# Mutating a minibinder against a DUF2288 protein

The target is a DUF2288 domain-containing protein from Pseudomonadota.

Target sequence: MTNPKEILRAKVNLETAQMQWREMQRYFASGAAIFVAPELDLVETAYQMSEDNAPLISQWMAAGQFGKVTDEQAQVWWDADAVLWAVVVSPWVLVQPAGDDN

Starting binder sequence: SRERRRRRALRKFRELKRRLFEFYSRRERFAFKDRNLRGLFLMALFKVERVEESGNVQAIRYFNRALDFILREAEREEREREEAQ

Backbone model:
Amino acid sequence: MTNPKEILRAKVNLETAQMQWREMQRYFASGAAIFVAPELDLVETAYQMSEDNAPLISQWMAAGQFGKVTDEQAQVWWDADAVLWAVVVSPWVLVQPAGDDN
Amino acid sequence: SRERRRRRALRKFRELKRRLFEFYSRRERFAFKDRNLRGLFLMALFKVERVEESGNVQAIRYFNRALDFILREAEREEREREEAQ
Repeated sequence: MTNPKEILRAKVNLETAQMQWREMQRYFASGAAIFVAPELDLVETAYQMSEDNAPLISQWMAAGQFGKVTDEQAQVWWDADAVLWAVVVSPWVLVQPAGDDN
Repeated sequence: SRERRRRRALRKFRELKRRLFEFYSRRERFAFKDRNLRGLFLMALFKVERVEESGNVQAIRYFNRALDFILREAEREEREREEAQ
């Protein structure tokens, strides 16, 4: 019997992709674009958000590692024509700048 | 080092890709008991060459994690079906 949580984690892994920031302006304008710090595992973060793990999300927010993309950050990424790692956790899109491994 | 991690990821990817196509070639596409697992398998099959062509090590690492799980579970279902015969 296949573990449903592992099914979801695999799905998140398959759906994570690089996207241009300029293509995500609808999410940013609606407040749906969420920053994920480079030191976090984007897939694990998306999984935990989809599971509604409020305590863990709160810890990341308090540490400055998770939260809505700011106007300042959005402008930086726009000017640089940035490509980011992205995964949709509807109605949100989580975005992460390239880390040490890229 | 970064280069050693890259080489390991690519080597693992090639092995997992090989297993993916070998499993698919054995036929009986409707043999999956778990419908969600079948969906993941088909999604992986659809995406694997595009991920390979990207040349992006992090994309390959994400994909490897999914492939490893999918293939272990697919092979487990196959073994269980054969034992039940």

All structures and binding effects here are computed predictions, not measurements.

## Step 1: K33->D

Problem: The binder's K33 sits in a loop with no lasting hold on the target. What does reversing its charge do?

Solution: Predicted affinity is about the same, so the starting design remains the parent sequence. D33 finds no partner either, although binder L37 now meets target I7.

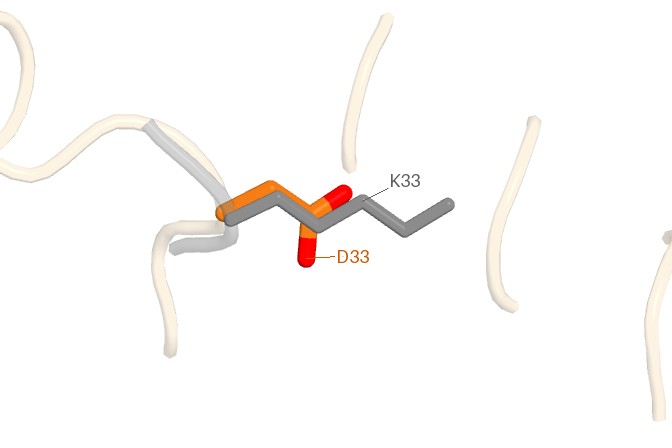
Binder K33->D, with no target residue near enough to draw; close-ups show old side chains in gray, new ones in orange and target residues in blue. Throughout, dashed lines are the polar contacts of just the one model drawn; the text goes by what most predictions agree on, which may be fewer bonds.

## Step 2: Y62->W

Problem: Binder Y62, in helix 3, rests against target T16, V43 and W85. How does a larger ring fare?

Solution: The two designs finish about level in the prediction, and Y62 stays. W62 adds contact with target L42 and hydrogen-bonds to D41 and, through backbone, N13. These extra contacts bring no clear advantage here.

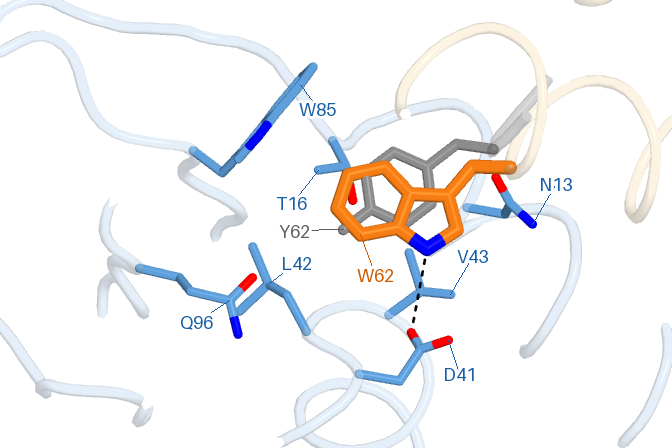
Binder Y62->W beside target N13, T16, D41, L42, V43 and W85.

## Step 3: K47->R

Problem: In helix 2, binder K47 hydrogen-bonds to the backbone of target L14. Does arginine differ?

Solution: The score hardly moves, and the parent sequence is retained. R47 makes the same bond, suggesting that either donor can serve the backbone carbonyl.

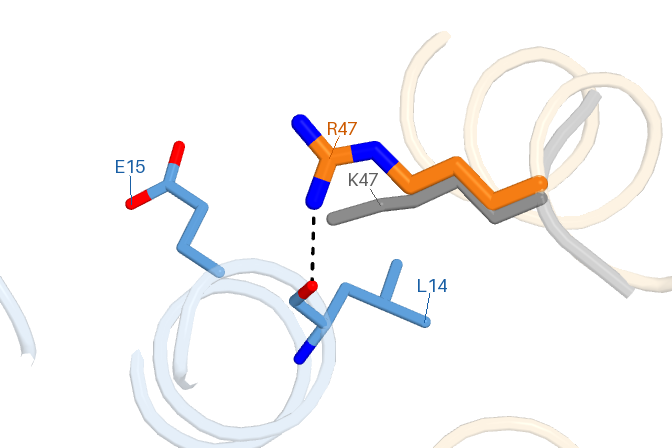
Binder K47->R near target L14 and E15.

## Step 4: G39->E

Problem: Binder G39 lies in helix 2 without a stable target contact. What happens when it gains an acidic side chain?

Solution: Predicted affinity is higher, and this variant becomes the parent sequence. E39 has no partner, but binder D34 now touches target M1. Glutamate favors helices more than glycine does, so a steadier helix 2 may be the reason.

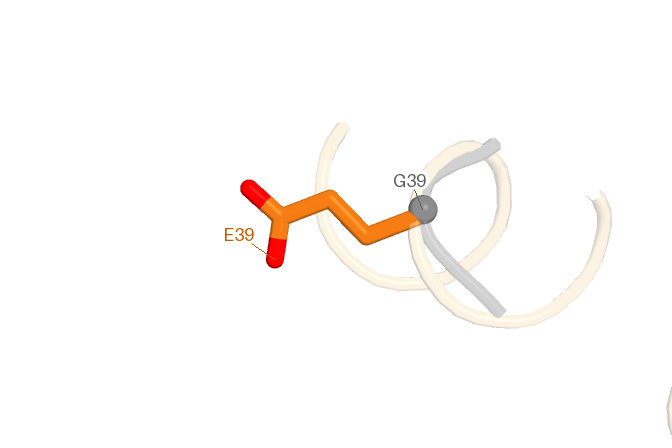
Binder G39->E, with no target residue close enough to show.

## Step 5: Q58->N + F69->H

Problem: In binder helix 3, Q58 leans on target W85, while F69 covers target T2, E6, I7 and A10. What follows from a shorter amide and a more polar ring?

Solution: The variant falls far behind in the prediction and is dropped. It cannot be placed reliably on the target. Both substitutions could reduce nonpolar packing, but their effects cannot be separated.

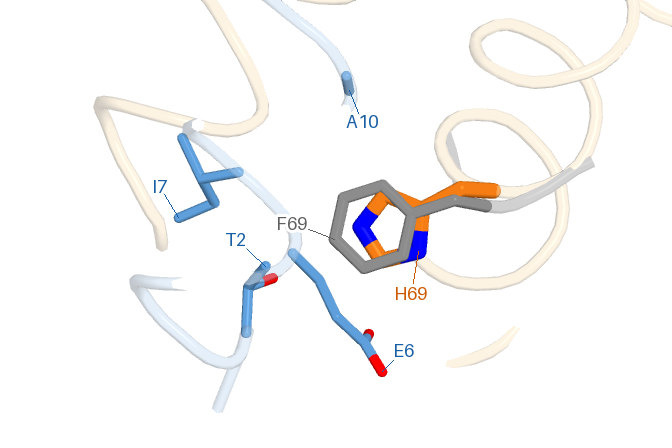
Binder F69->H with target T2, E6, I7 and A10.

## Step 6: G55->Q + Y62->W

Problem: Binder G55 is a loop residue with no regular partner, and Y62 lies against target T16, V43 and W85. How do these mutations work together?

Solution: The pair comes out far ahead in the prediction, giving a new parent sequence. W62 again reaches target L42, D41 and N13, and binder K47 gains a hydrogen bond to the target's T16 backbone. Q55 stays unengaged. Tryptophan alone made little difference in step 2, so the gain may come from Q55 or from the combination, which now includes E39.

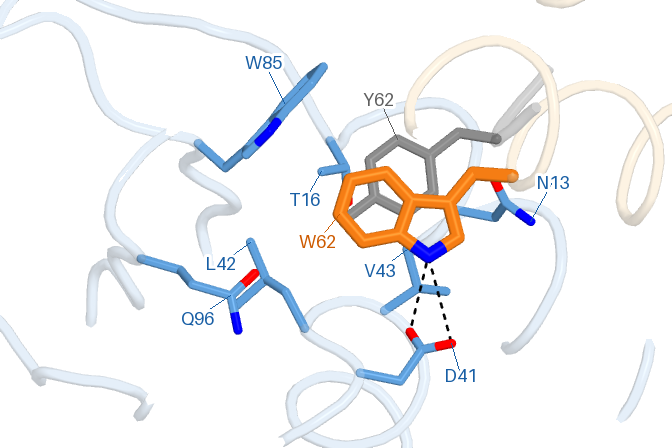
Binder Y62->W amid target N13, T16, D41, L42, V43 and W85.

## Step 7: E73->K

Problem: Binder E73, in helix 3, touches and hydrogen-bonds to target T2. What if it turns positive?

Solution: Predicted affinity is much lower, so E73 stays. K73 still touches T2 but loses the bond, and binder W62 loses its backbone bond with target N13. Position 73 probably needs an acceptor, which lysine's side chain lacks.

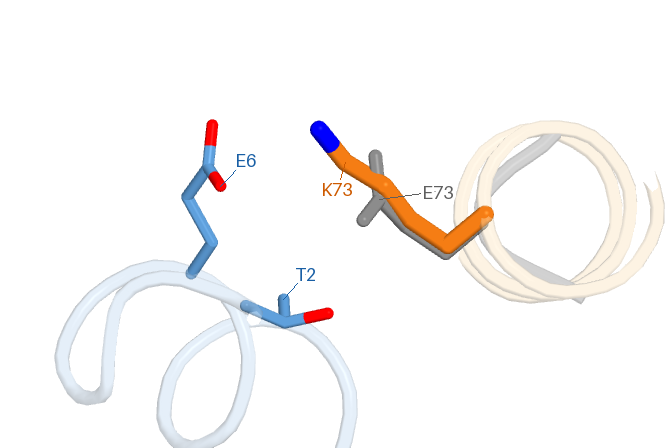
Binder E73->K near target T2 and E6.

## Step 8: V48->A + R81->A

Problem: Neither binder V48, in helix 2, nor R81, in helix 3, holds on to the target. What does trimming both do?

Solution: The result is far inferior by the score and is discarded. The alanines make no contacts, yet binder K47 and W62 lose their backbone bonds with target T16 and N13, respectively. The cause may be indirect, perhaps altered packing within the binder.

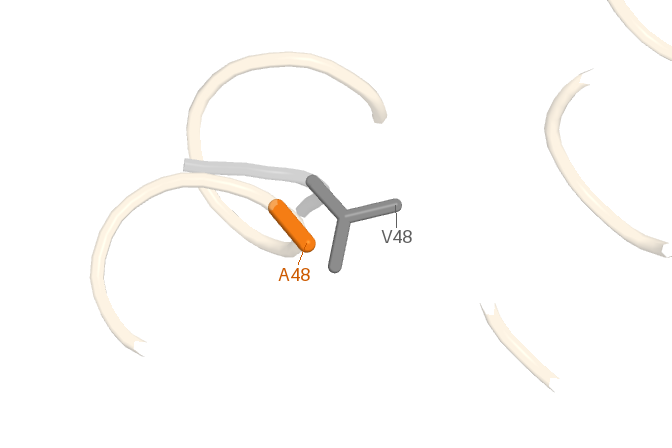
Binder V48->A, with no target residue within drawing range.

## Step 9: N36->D + W62->R

Problem: Binder N36, in helix 2, touches target I7, while W62 spans target N13, T16, D41, L42, V43 and W85. How do charges fare at these sites?

Solution: Predicted affinity drops sharply, and the parent sequence stands. D36 still touches I7, but R62 keeps only T16 and W85, and binder R65 loses its salt bridge to target D41. Either charge may be poorly suited to its partly nonpolar surroundings.

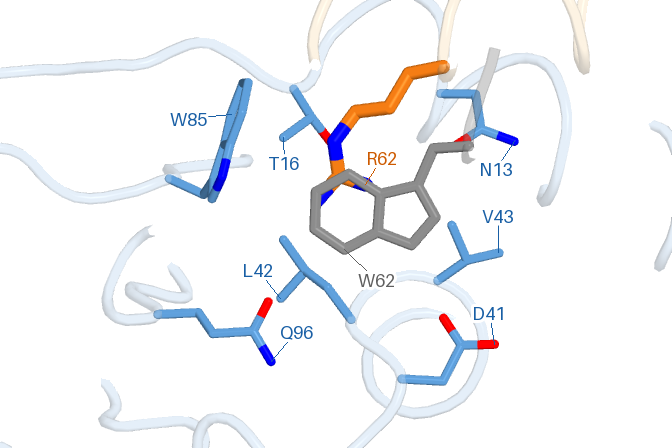
Binder W62->R among target N13, T16, D41, L42, V43 and W85.

## Step 10: V57->L + R61->E

Problem: In binder helix 3, V57 grazes target D101, and R61 currently has no persistent partner. What comes of a longer hydrophobe and a charge reversal?

Solution: This variant is superior by the score and becomes the parent sequence. L57 brushes target D101 and N102, while E61 stays free. The contacts explain little. Leucine's helix preference could help, as could less positive charge on an arginine-rich binder.

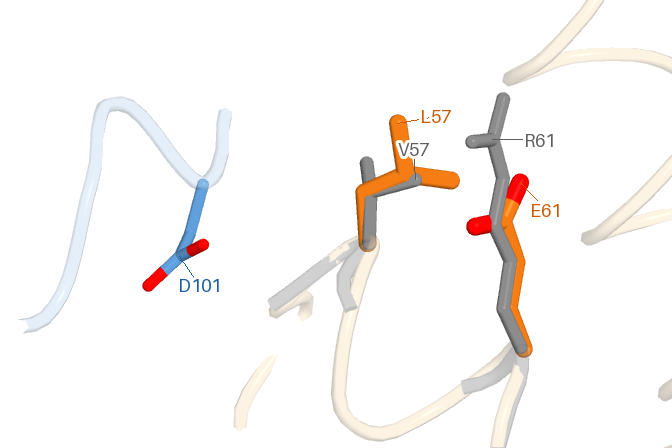
Binder V57->L + R61->E near target D101.

## Step 11: R2->K + L37->E

Problem: Binder R2, in helix 1, skims target D100 and D101, and L37, in helix 2, skims target T2 and I7. What happens when both change?

Solution: The pair lands far behind in the prediction and is set aside. K2 forms a salt bridge with target D101, but E37 makes no lasting contact, and binder D34 loses its bond to the target's T2 backbone. Disruption there may outweigh the new bridge.

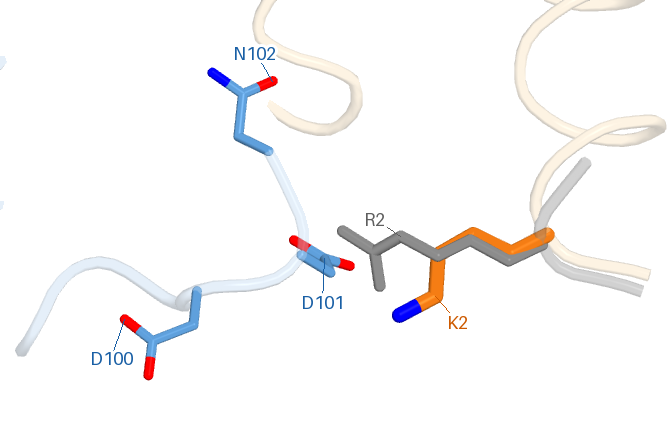
Binder R2->K beside target D100, D101 and N102.

## Step 12: R2->Q + F63->W

Problem: Binder R2 lightly touches target D100 and D101, while F63, in helix 3, presses against target L14. What do a neutral amide and a bigger ring bring?

Solution: By the score, the variant is greatly inferior, so neither mutation is kept. No dependable binding arrangement emerges. Tryptophan may crowd L14, though the lost positive charge could also matter.

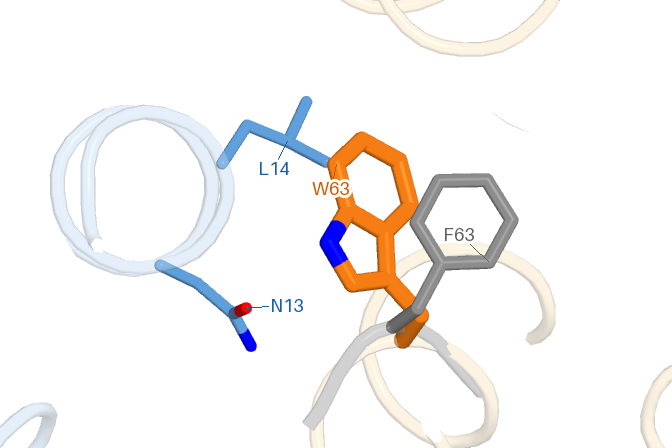
Binder F63->W, overlaid on the parent sequence's pose, with target N13 and L14.

## Step 13: A44->Q + Q58->S

Problem: Binder A44, in helix 2, just reaches target L14, and Q58 rests on target W85. What if the first grows and the second shrinks?

Solution: Predicted affinity is far lower, leaving the parent sequence unchanged. The binder's placement is again uncertain. Glutamine may not fit beside L14, or serine may be too short to cover W85.

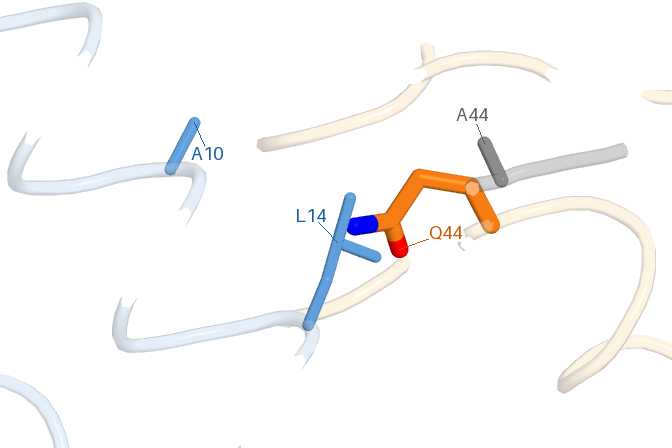
Binder A44->Q, superimposed on the parent sequence's pose, with target A10 and L14.

## Step 14: W62->Y + I70->A

Problem: Binder W62 covers the target patch around V43 and W85, and I70, also in helix 3, grazes target L14. How do smaller residues compare?

Solution: They come out far behind in the prediction and are not adopted. Y62 keeps target T16, V43 and W85 but loses L42 and the hydrogen bonds, while A70 loses its touch on L14. Since tyrosine matched tryptophan in step 2, lost packing at position 70 may contribute.

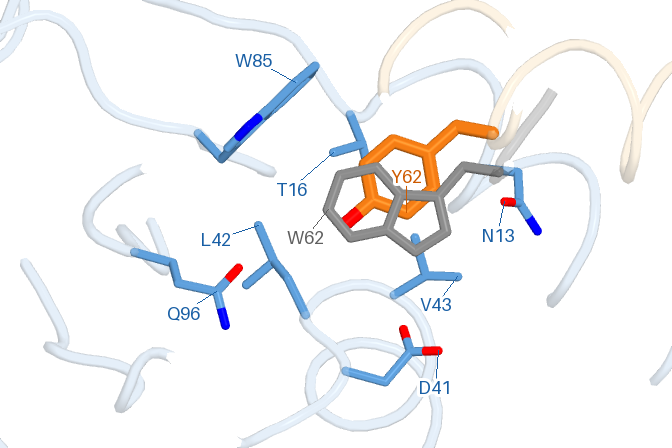
Binder W62->Y facing target N13, T16, D41, L42, V43 and W85.

## Step 15: A59->P

Problem: Binder A59 sits against target W85 near the start of helix 3. What does proline do here?

Solution: Predicted affinity is much lower, and alanine stays. P59 still meets W85, but binder N56 no longer does, and binder D34 releases target M1 and T2. Proline's rigid ring may distort the local backbone and shift the binder.

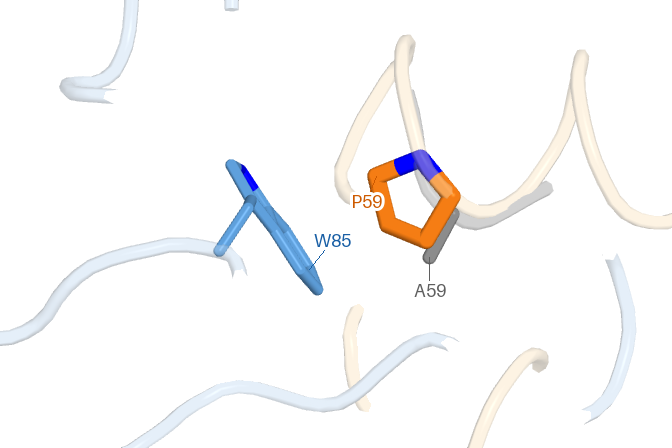
Binder A59->P against target W85.

## Step 16: W62->L + F69->R

Problem: Binder W62 lies over the target's V43 and W85 patch, and F69 over target T2, E6 and A10. What happens without these aromatic rings?

Solution: The design is far inferior by the score and goes no further. L62 loses target D41, L42 and V43. R69 forms a salt bridge with target E6 but also approaches the positive R9. Reduced packing and repulsion are both plausible causes.

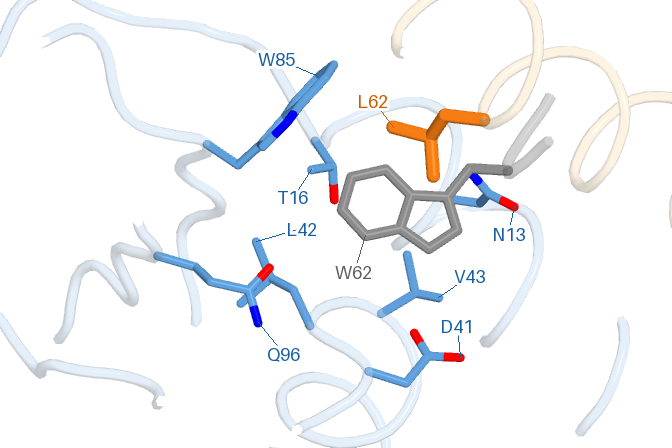
Binder W62->L with target N13, T16, D41, L42, V43 and W85.

## Step 17: R2->Q + W62->F

Problem: Binder R2 brushes target D100 and D101, while W62 combines nonpolar packing with hydrogen bonds to target N13 and D41. How do glutamine and phenylalanine compare?

Solution: The prediction puts them far behind, so the parent sequence continues. Q2 has no lasting partner. F62 keeps target T16, V43 and W85 but loses L42 and the hydrogen bonds. Either change may be responsible, and Q2 also appeared in step 12.

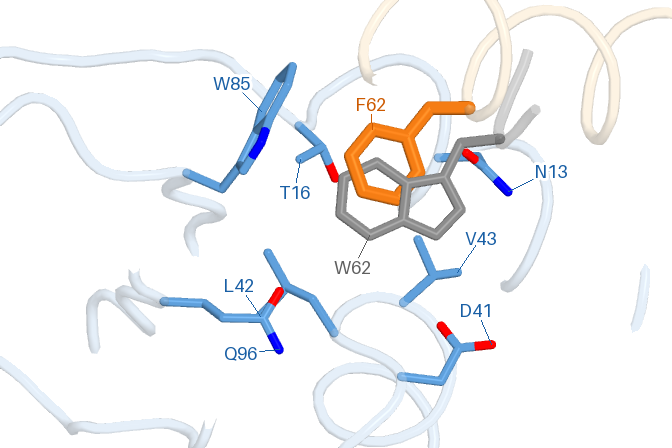
Binder W62->F near target N13, T16, D41, L42, V43 and W85.

## Step 18: L40->V

Problem: Binder L40, in helix 2, nestles against target I7, A10 and K11. What does a shorter hydrophobe do?

Solution: Predicted affinity is essentially unchanged, and L40 is retained. V40 loses A10, but binder L37 meets target I7, and binder E39 and M43 engage target K11, possibly compensating.

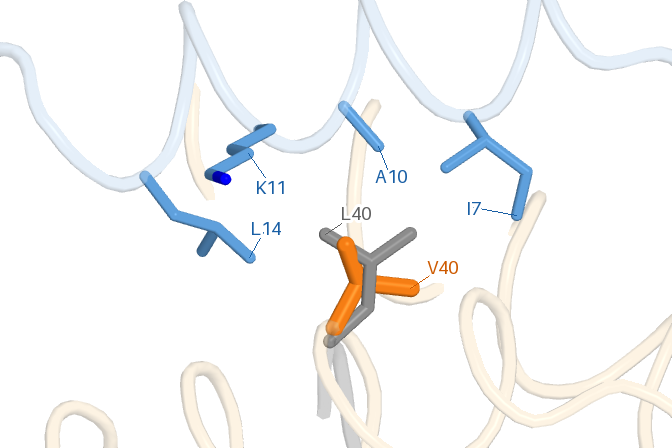
Binder L40->V with target I7, A10, K11 and L14.

## What the predictions favor for this target

The best design is the parent sequence from step 10, carrying G39->E + G55->Q + V57->L + R61->E + Y62->W. Its modelled interface is confident, and its predicted affinity is far higher than the starting design's.

Final binder sequence: SRERRRRRALRKFRELKRRLFEFYSRRERFAFKDRNLRELFLMALFKVERVEESQNLQAIEWFNRALDFILREAEREEREREEAQ

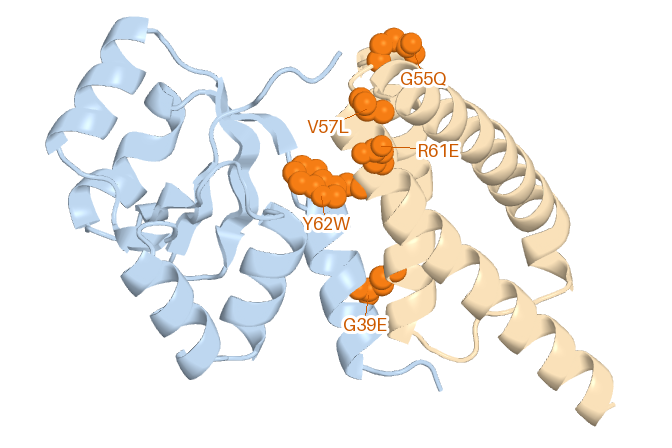
The final complex, with the target pale blue, the binder pale orange and side chains that differ from the start as orange spheres.

The predictions favor nonpolar cover for the target's first helix: leucine or valine at binder position 40 against I7 and K11, binder M43 and F63 against L14, and binder F69 over A10. Binder Q58 and A59 flank target W85. Position 62 suits a large aromatic, with tryptophan reaching both target L42 and D41, although its benefit is never isolated.

Polar contacts complete the interface. The predictions favor an acceptor at binder position 73 for target T2 and lysine or arginine at 47 for the target's L14 backbone. Binder R65 pairs with target D41, and binder D34 bonds to the target's T2 backbone. Positions with little target contact also matter, as E39 shows.

The clearest things to avoid are lysine at binder position 73 and proline at 59. Paired mutations also argue, less directly, against shortening Q58, replacing F69 with polar residues, enlarging A44 or F63, and trimming V48 or I70.